Engineer: Which surface of the target does the binder cover? The target is a DUF6894 domain-containing protein from Devosia, possibly a single domain of it, and the binder is a nanobody.

Target sequence: MPKFTFETQRSDEETEPDFVTGEFDTVEHARREANQAFHEMAMDVRPSAELSTVRVTVKDDQGRIVARRVARFEAEDINP

Starting nanobody: QVQLQESGGGLVQAGGSLRLSCAASGSTDRFNIMGWYRQAPGKLRELVAAINSRGSTVYADSVKGRFTISRDNAKNTVYLQMNSLKAEDTAVYYCNAENTEVLELLSYWGQGTQVTVSS

A model of the two together, with the target as the first chain:
């Protein structure tokens, strides 16, 4: 089965990307796994005054990017 | 402008060793992921190895136990130690570096260095 590399990063806790490989029968299956990982990571983010970013990037075995999911979070307390 | 400069390729006998180097220059960018891909004539490019700035690695199954990727973060340089070389390792080897600290994924590629393994 084709091997895909998932590069994940959360800017609010760690700046270094982590990565792991997975084998999936199709690009579409790998993209669905990226969605799931992305939603789980995004649910853990607590918005703050600083911009927070969650990113998931999926590469095929040729190094081509086949999916990217990015979310940006921020929160602001007004006139405290 | 970011430039990746590869070195260390060449002709080597089967069973021999080579060490590839790739230095990134031309920017203050930090490269969170660096890696090596290869492409043999008539074949698609394939991942050989990748390493993040913490030292975590991934390898293609065909090179596990024979190749070792490493990096020097201070020099923005990635290395590939290739041992027990086989004819099927003959390919152009490309360096890849990625800056993932910006909103857009910035990915850079070297020009490639030829590795030829003779029987």
């Amino acid at each position: 089965m084709p091997k895909f590399t998932f590069e994940t990063q959360r800017s609010d806790e760690e700046t270094e990307p982590d990565f792991v490989t997975g084998e999936f029968d199709t690009v579409e299956h790998a993209r669905r796994e990226a969605n799931q990982a992305f939603h789980e990571m995004a649910m853990d983010v607590r918005p703050s005054a600083e911009l927070s970013t969650v990113r998931v990037t999926v590469k095929d075995d040729q190094g081509r990017i086949v999916a990217r999911r990015v979310a940006r979070f921020e929160a602001e307390d007004i006139n405290p | 402008q970011v430039q990746l400069q590869e070195s260390g390729g060449g002709l080597v006998q089967a069973g021999g060793s080579l060490r590839l180097s790739c230095a990134a220059s031309g920017s203050t960018d930090r490269f969170n992921i660096m890696g090596w891909y290869r492409q043999a004539p008539g074949k698609l490019r394939e991942l050989v190895a990748a390493i993040n700035s913490r030292g975590s690695t991934v390898y293609a199954d065909s090179v596990k136990g024979r190749f070792t990727i490493s990096r020097d973060n201070a020099k923005n340089t990635v290395y590939l130690q290739m041992n027990s070389l086989k004819a099927e390792d003959t390919a152009v080897y490309y360096c890849n570096a990625e800056n993932t600290e910006v909103l857009e994924l910035l990915s850079y590629w070297g020009q490639g260095t030829q590795v030829t393994v003779s029987s």

Analyst: The site is a set of strands and adjoining loops, mixing charged and hydrophobic side chains. Nothing here is measured; every structure and outcome is a prediction. Numbering runs sequentially along each chain, with no antibody scheme.

Engineer: Take S53->E/V58->D in the binder's CDR2 loop, with T100->V in CDR3. The start has no reliable docking position, so its residues have no known partners. Is this variant a gain or a loss for binding?

Analyst: A predicted loss. It also lacks a reliable position, so contacts cannot explain why. The start remains the running best.

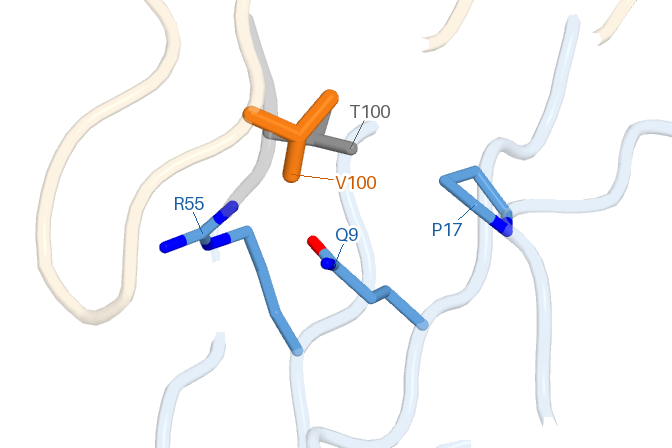
T100->V, with the old side chain gray, the new one orange, and target Q9, P17 and R55 blue. These views use one predicted model apiece and draw its polar contacts as dashes; a bond that most other predictions lack is treated as absent in the text.

Engineer: Would R54->N/T57->W/E101->W/L105->V, across CDR2 and CDR3, be a stronger or a weaker candidate?

Analyst: Neither; it is predicted to be equivalent. Adding large aromatic side chains leaves the docking unresolved.

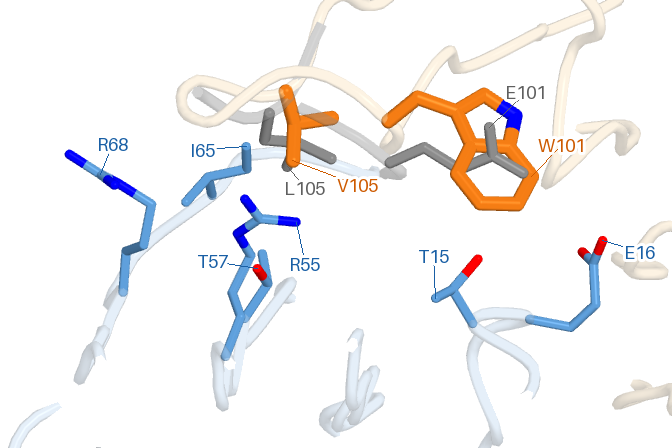
E101->W/L105->V, with target E16, R55, I65 and R68.

Engineer: Pick the word for N32->L/I51->Y/Y59->Q, in CDR1 and CDR2: stronger or weaker?

Analyst: Weaker, as modelled, with no dependable interface to suggest a cause.

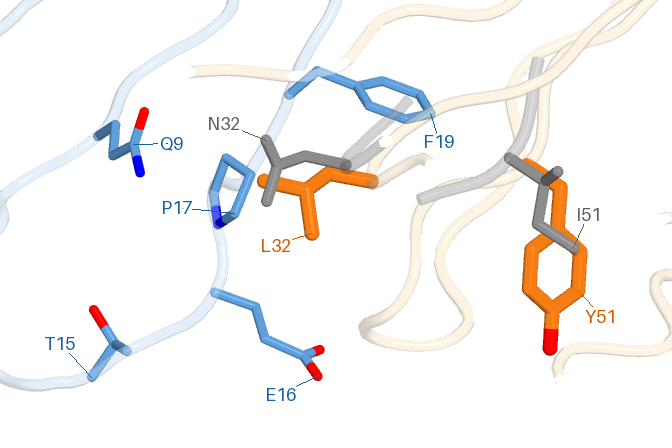
N32->L/I51->Y, with target Q9, E16, P17 and F19.

Engineer: Is V58->N alone, in CDR2, a gain or a loss?

Analyst: A wash, by prediction. Trading a hydrophobic side chain for an amide leaves the placement uncertain.

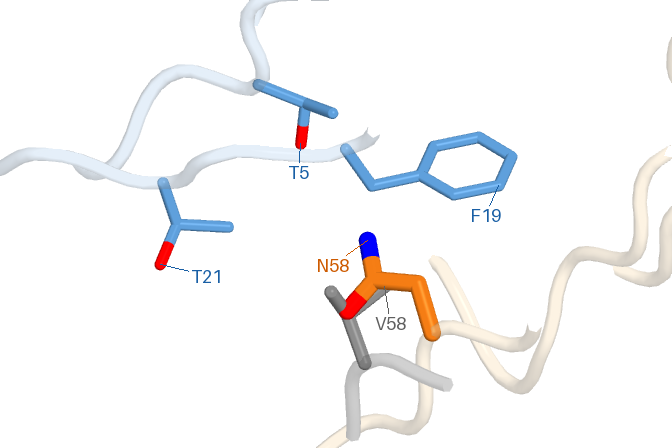
V58->N, with target T5, F19 and T21.

Engineer: Would T100->I alone, in CDR3, make a stronger or a weaker candidate?

Analyst: Weaker, the prediction suggests. Isoleucine keeps threonine's branching but loses its hydroxyl, as valine does in the earlier losing variant. Perhaps that combination suits the position poorly, though no contacts confirm it.

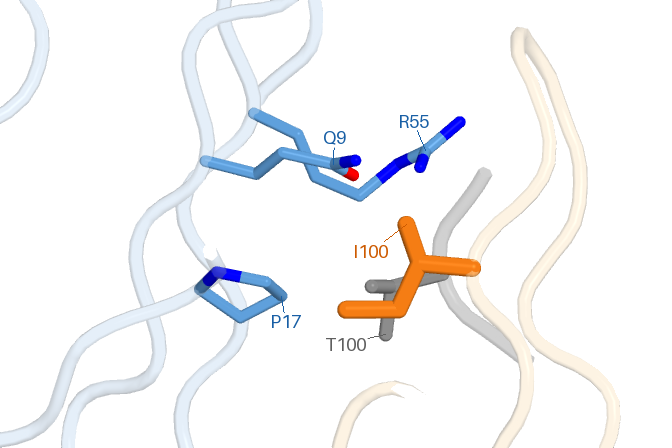
T100->I, with target Q9, P17 and R55.

Engineer: Which word fits R54->H in CDR2, stronger or weaker?

Analyst: Neither; computed binding is about equal. In this undocked design, arginine's positive charge seems dispensable.

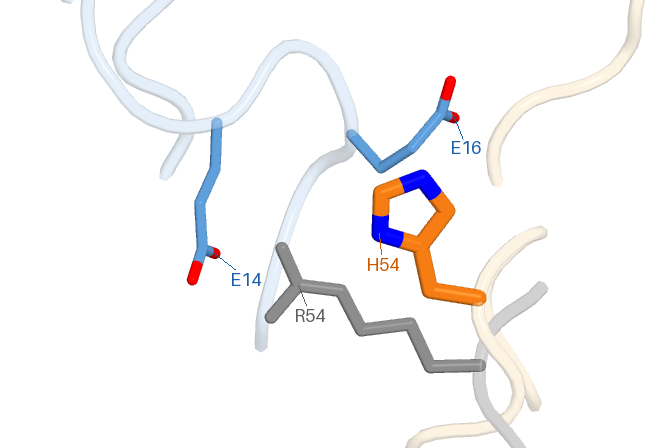
R54->H, with target E14 and E16.

Engineer: Is I33->Y/R54->K/V58->P/Y59->N, in CDR1 and CDR2, a gain or a loss?

Analyst: A loss is expected. Proline might strain the backbone, but the docking is uncertain and no replacement can be singled out.

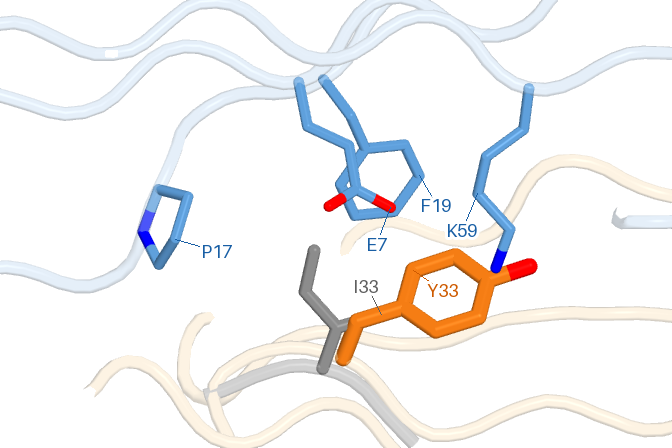
I33->Y, with target E7, P17, F19 and K59.

Engineer: Would S53->R/T100->L/L105->I, in CDR2 and CDR3, be a stronger or a weaker candidate?

Analyst: Neither; it is modelled as equivalent, although it does find a defined position. Binder R53 forms a salt bridge with target E16, while binder L100 and I105 rest against target P17 and T57, respectively. The start stays the running best.

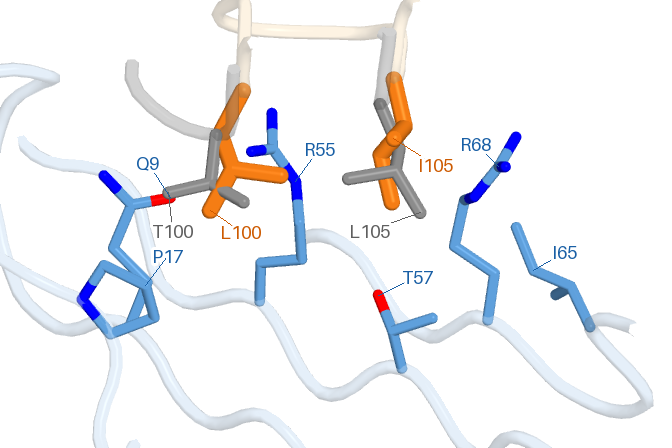
T100->L/L105->I, with target P17, R55, T57 and I65.

Engineer: Choose a word for Y59->L/E101->G/L103->M/L105->I, mostly in CDR3: stronger or weaker?

Analyst: About equal in prediction, with no trustworthy placement to interpret.

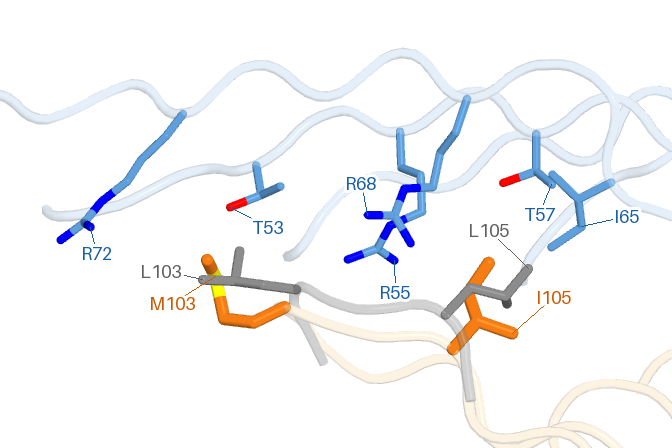
L103->M/L105->I, with target R55, I65, R68 and R72.

Engineer: Is S53->A in CDR2 a gain or a loss?

Analyst: A predicted wash. Docking stays unsettled, and the serine hydroxyl apparently contributes little here.

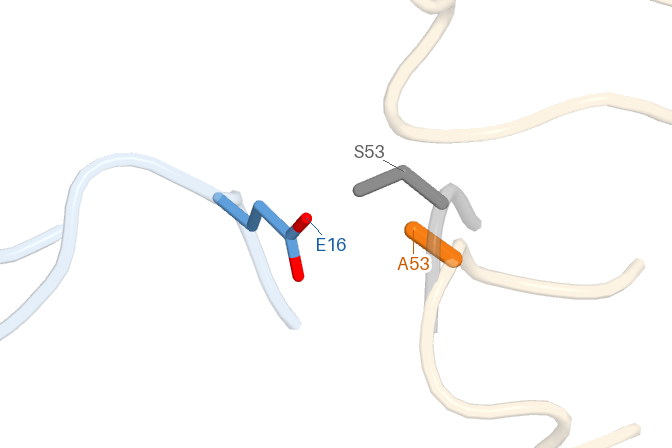
S53->A, with target E16.

Engineer: Would T28->I/F31->L/E101->Q, in CDR1 and CDR3, be a stronger or a weaker candidate?

Analyst: Equivalent, as computed. It does dock, with a backbone hydrogen bond linking binder Q101 and target R55. Neither new CDR1 residue holds a lasting contact, which may be why little changes.

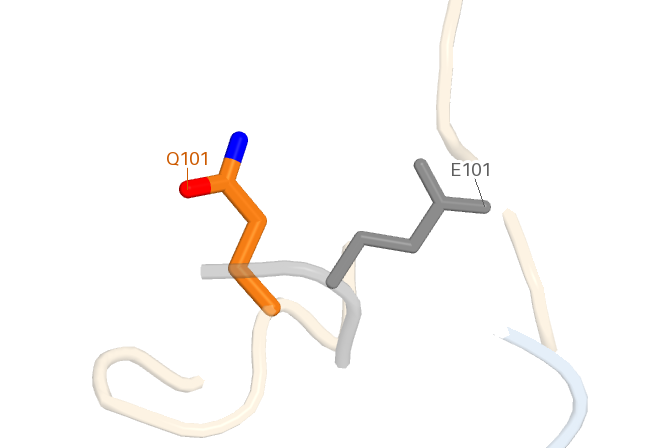
E101->Q, with no target residue near enough to draw.

Engineer: Stronger or weaker for I33->T/N52->T/E98->Q/E104->Q, spanning all three CDRs?

Analyst: Weaker, by prediction. It removes negative charge and a hydrophobic side chain, but offers no reliable interface to show which matters. The start is still the running best.

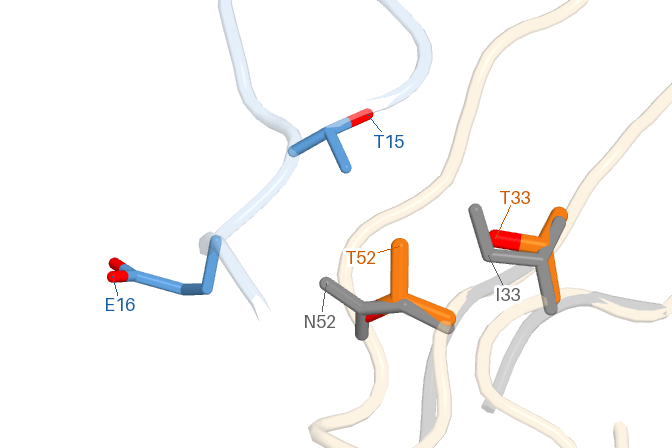
I33->T/N52->T, with the old binder laid onto the new pose and target T15 and E16 shown.

Engineer: Is N96->Q/T100->Q/L103->W, all in CDR3, a gain or a loss?

Analyst: A predicted gain, and it becomes the running best. Binder Q100 hydrogen-bonds to target E7 and lies against target R55. Binder W103 covers target V70, and binder Q96 grazes target K59. A long amide plausibly suits the charged strand residues, and a broad ring the valine, but the credit belongs to the group.

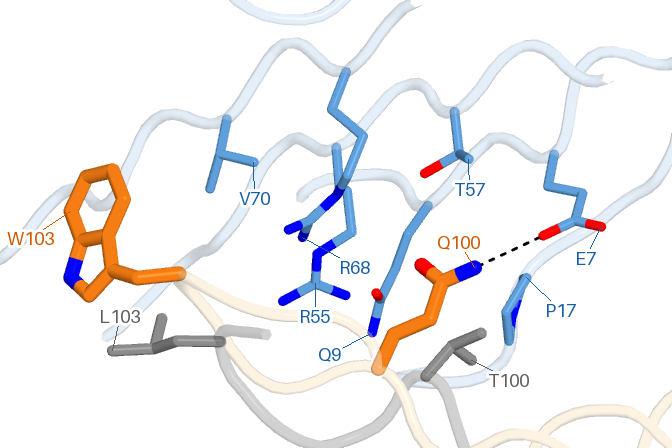
T100->Q/L103->W, with target E7, R55, R68 and V70.

Engineer: On that design comes S53->P/E104->L/L105->I. Binder S53 hydrogen-bonds to target E16, binder E104 brushes target R68, and binder L105 leans on target I65. A stronger or a weaker candidate?

Analyst: Far weaker, as modelled, and the defined docking disappears. Proline removes a hydrogen-bonding hydroxyl and constrains CDR2, while leucine removes an acid near an arginine. Either could contribute. The running best stands.

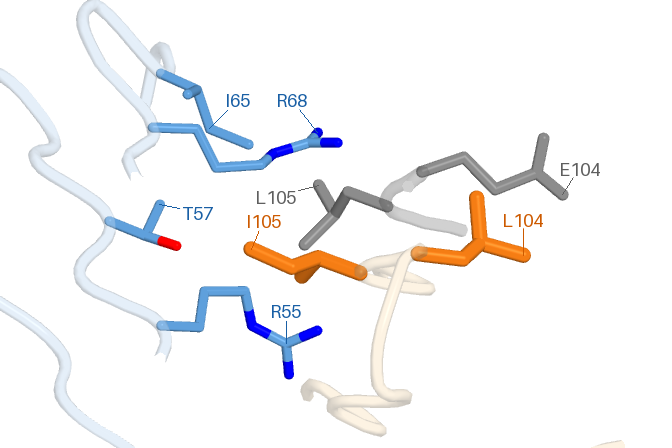
E104->L/L105->I, with target R55, T57, I65 and R68.

Engineer: Binder E98, in CDR3, forms a salt bridge with target K59 but sits near the similarly charged target E7. Pick the word for E98->D: stronger or weaker?

Analyst: Stronger in prediction, and it is carried forward. Aspartate keeps the salt bridge and is no longer close to target E7, so shortening the side chain probably eases repulsion.

Other contacts shift too. Binder N52 trades a hydrogen bond to the backbone of target P17 for one to target D18, and settles against target E7. Binder R54 gains a salt bridge with target D18. Binder I33 lets go of target P17, and binder L44 of target Q62.

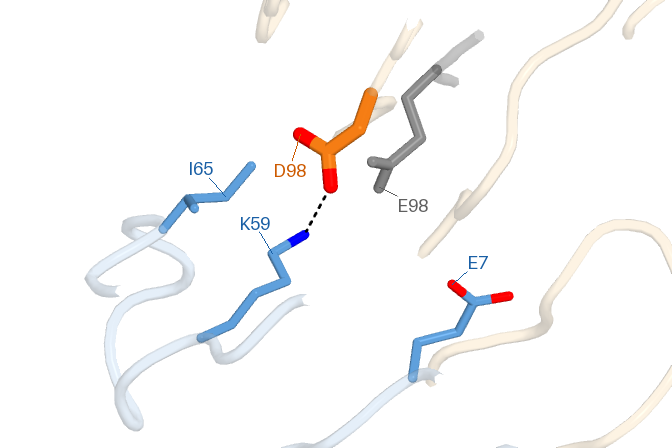
E98->D, with target E7, K59 and I65.

Engineer: Now I51->Q/S53->D/E104->D/L105->I. Binder I51 skims target F19, and binder S53 has no consistent partner by now. Binder E104 just reaches target R68, and binder L105 rests on target I65. A gain or a loss?

Analyst: A large predicted gain, making it the running best. Binder I105 lies against both I65 and R68 of the target, while binder Q51 and D104 keep only the same marginal contacts. Binder R54 adds a salt bridge to target E7, and binder L44 regains target Q62.

There are apparent costs: binder D53 and E46 sit near like charges, target E7 and D61 respectively, and binder Q100 loses its packing against target T57. The new packing and salt bridge may outweigh these. L105->I also appears in neutral and losing variants, so it cannot take the credit alone.

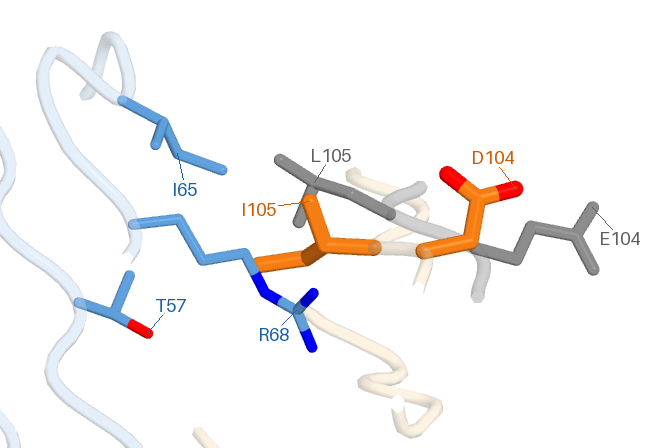
E104->D/L105->I, with target T57, I65 and R68.

Engineer: With binder I105 against target I65 and R68, would I105->P be a stronger or a weaker candidate?

Analyst: Much weaker, the prediction says, so isoleucine stays. Proline touches the same residues, but binder Q100 loses a hydrogen bond to target T57, binder V102 leaves target R72, and binder L44 leaves target Q62. Its rigid backbone probably reshapes CDR3 and disturbs contacts well beyond its own.

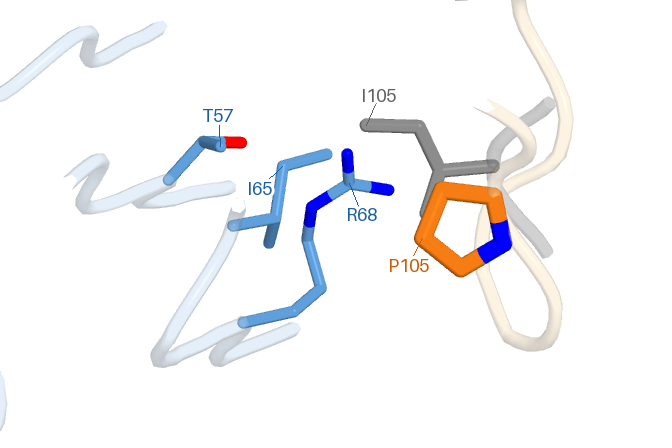
I105->P, with target T57, I65 and R68.

Engineer: Consider I33->L/R54->S/D104->N/S107->D. Binder I33 sits against target E7 and F19. Binder R54 bridges to the target's E7 and D18, hydrogen-bonds to its T8 backbone, and touches its Q9, though close to its positive R55. Binder D104 and S107 lightly touch target R68 and I65, respectively. Stronger or weaker?

Analyst: Far weaker, as computed, with no dependable docking left. Serine has neither the reach nor the charge to replace those salt bridges. That is a plausible cause, though the other replacements may share the blame. The earlier tolerance of asparagine and histidine at binder position 54 comes from a design where arginine has no established partners.

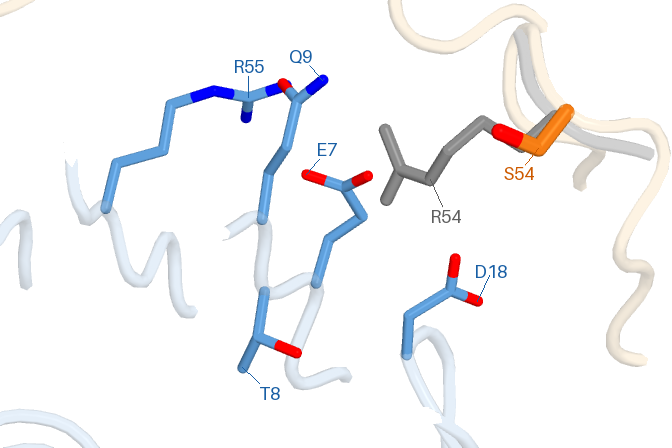
R54->S, with the variant laid onto the earlier design's pose and target E7, T8, Q9, D18 and R55 shown.

Engineer: Which design is best overall?

Analyst: The one carrying I51->Q/S53->D/N96->Q/E98->D/T100->Q/L103->W/E104->D/L105->I. It is predicted to bind far better than the start, with a confidently modelled interface.

Its sequence: QVQLQESGGGLVQAGGSLRLSCAASGSTDRFNIMGWYRQAPGKLRELVAAQNDRGSTVYADSVKGRFTISRDNAKNTVYLQMNSLKAEDTAVYYCQADNQEVWDILSYWGQGTQVTVSS

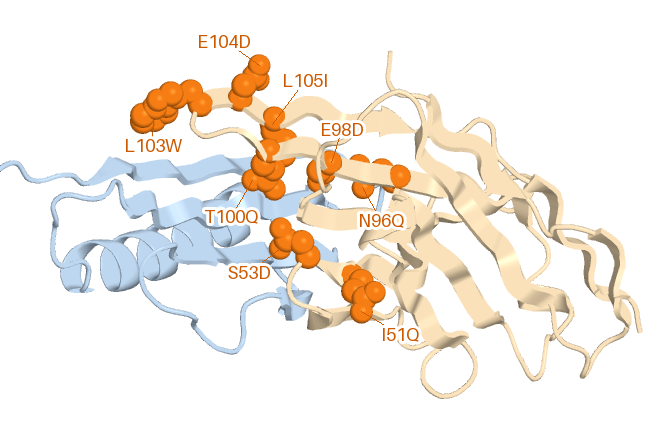
The whole final complex, with the target pale blue, the binder pale orange, and side chains that differ from the start as orange spheres.

Engineer: What does this target want from a binder?

Analyst: In CDR3, the predictions favor a short acid at position 98, pairing with target K59 while staying clear of target E7. That is the only gain traced to a single replacement. Grouped replacements support glutamines at binder 96 and 100, the former hydrogen-bonding to target K59 and the latter to target R55 and T57. They also support a large aromatic at binder 103, over target V70 and R72, and isoleucine at binder 105, over target I65 and R68.

Elsewhere, the favored design keeps a long positive side chain at binder 54 and an amide at 52, both facing target E7 and D18. Hydrophobic binder I33, A50 and V58 gather around target F19. The framework helps too, with Y37, L44, R45, L47 and W109 meeting the target's D61 to G63 loop, and binder D61 pairing with target K3.

The predictions argue against proline at binder 105 and, at least in the starting design, isoleucine at 100. Less directly, they caution against proline at 53, removing the acid at 104, or giving up R54 once it has acidic partners.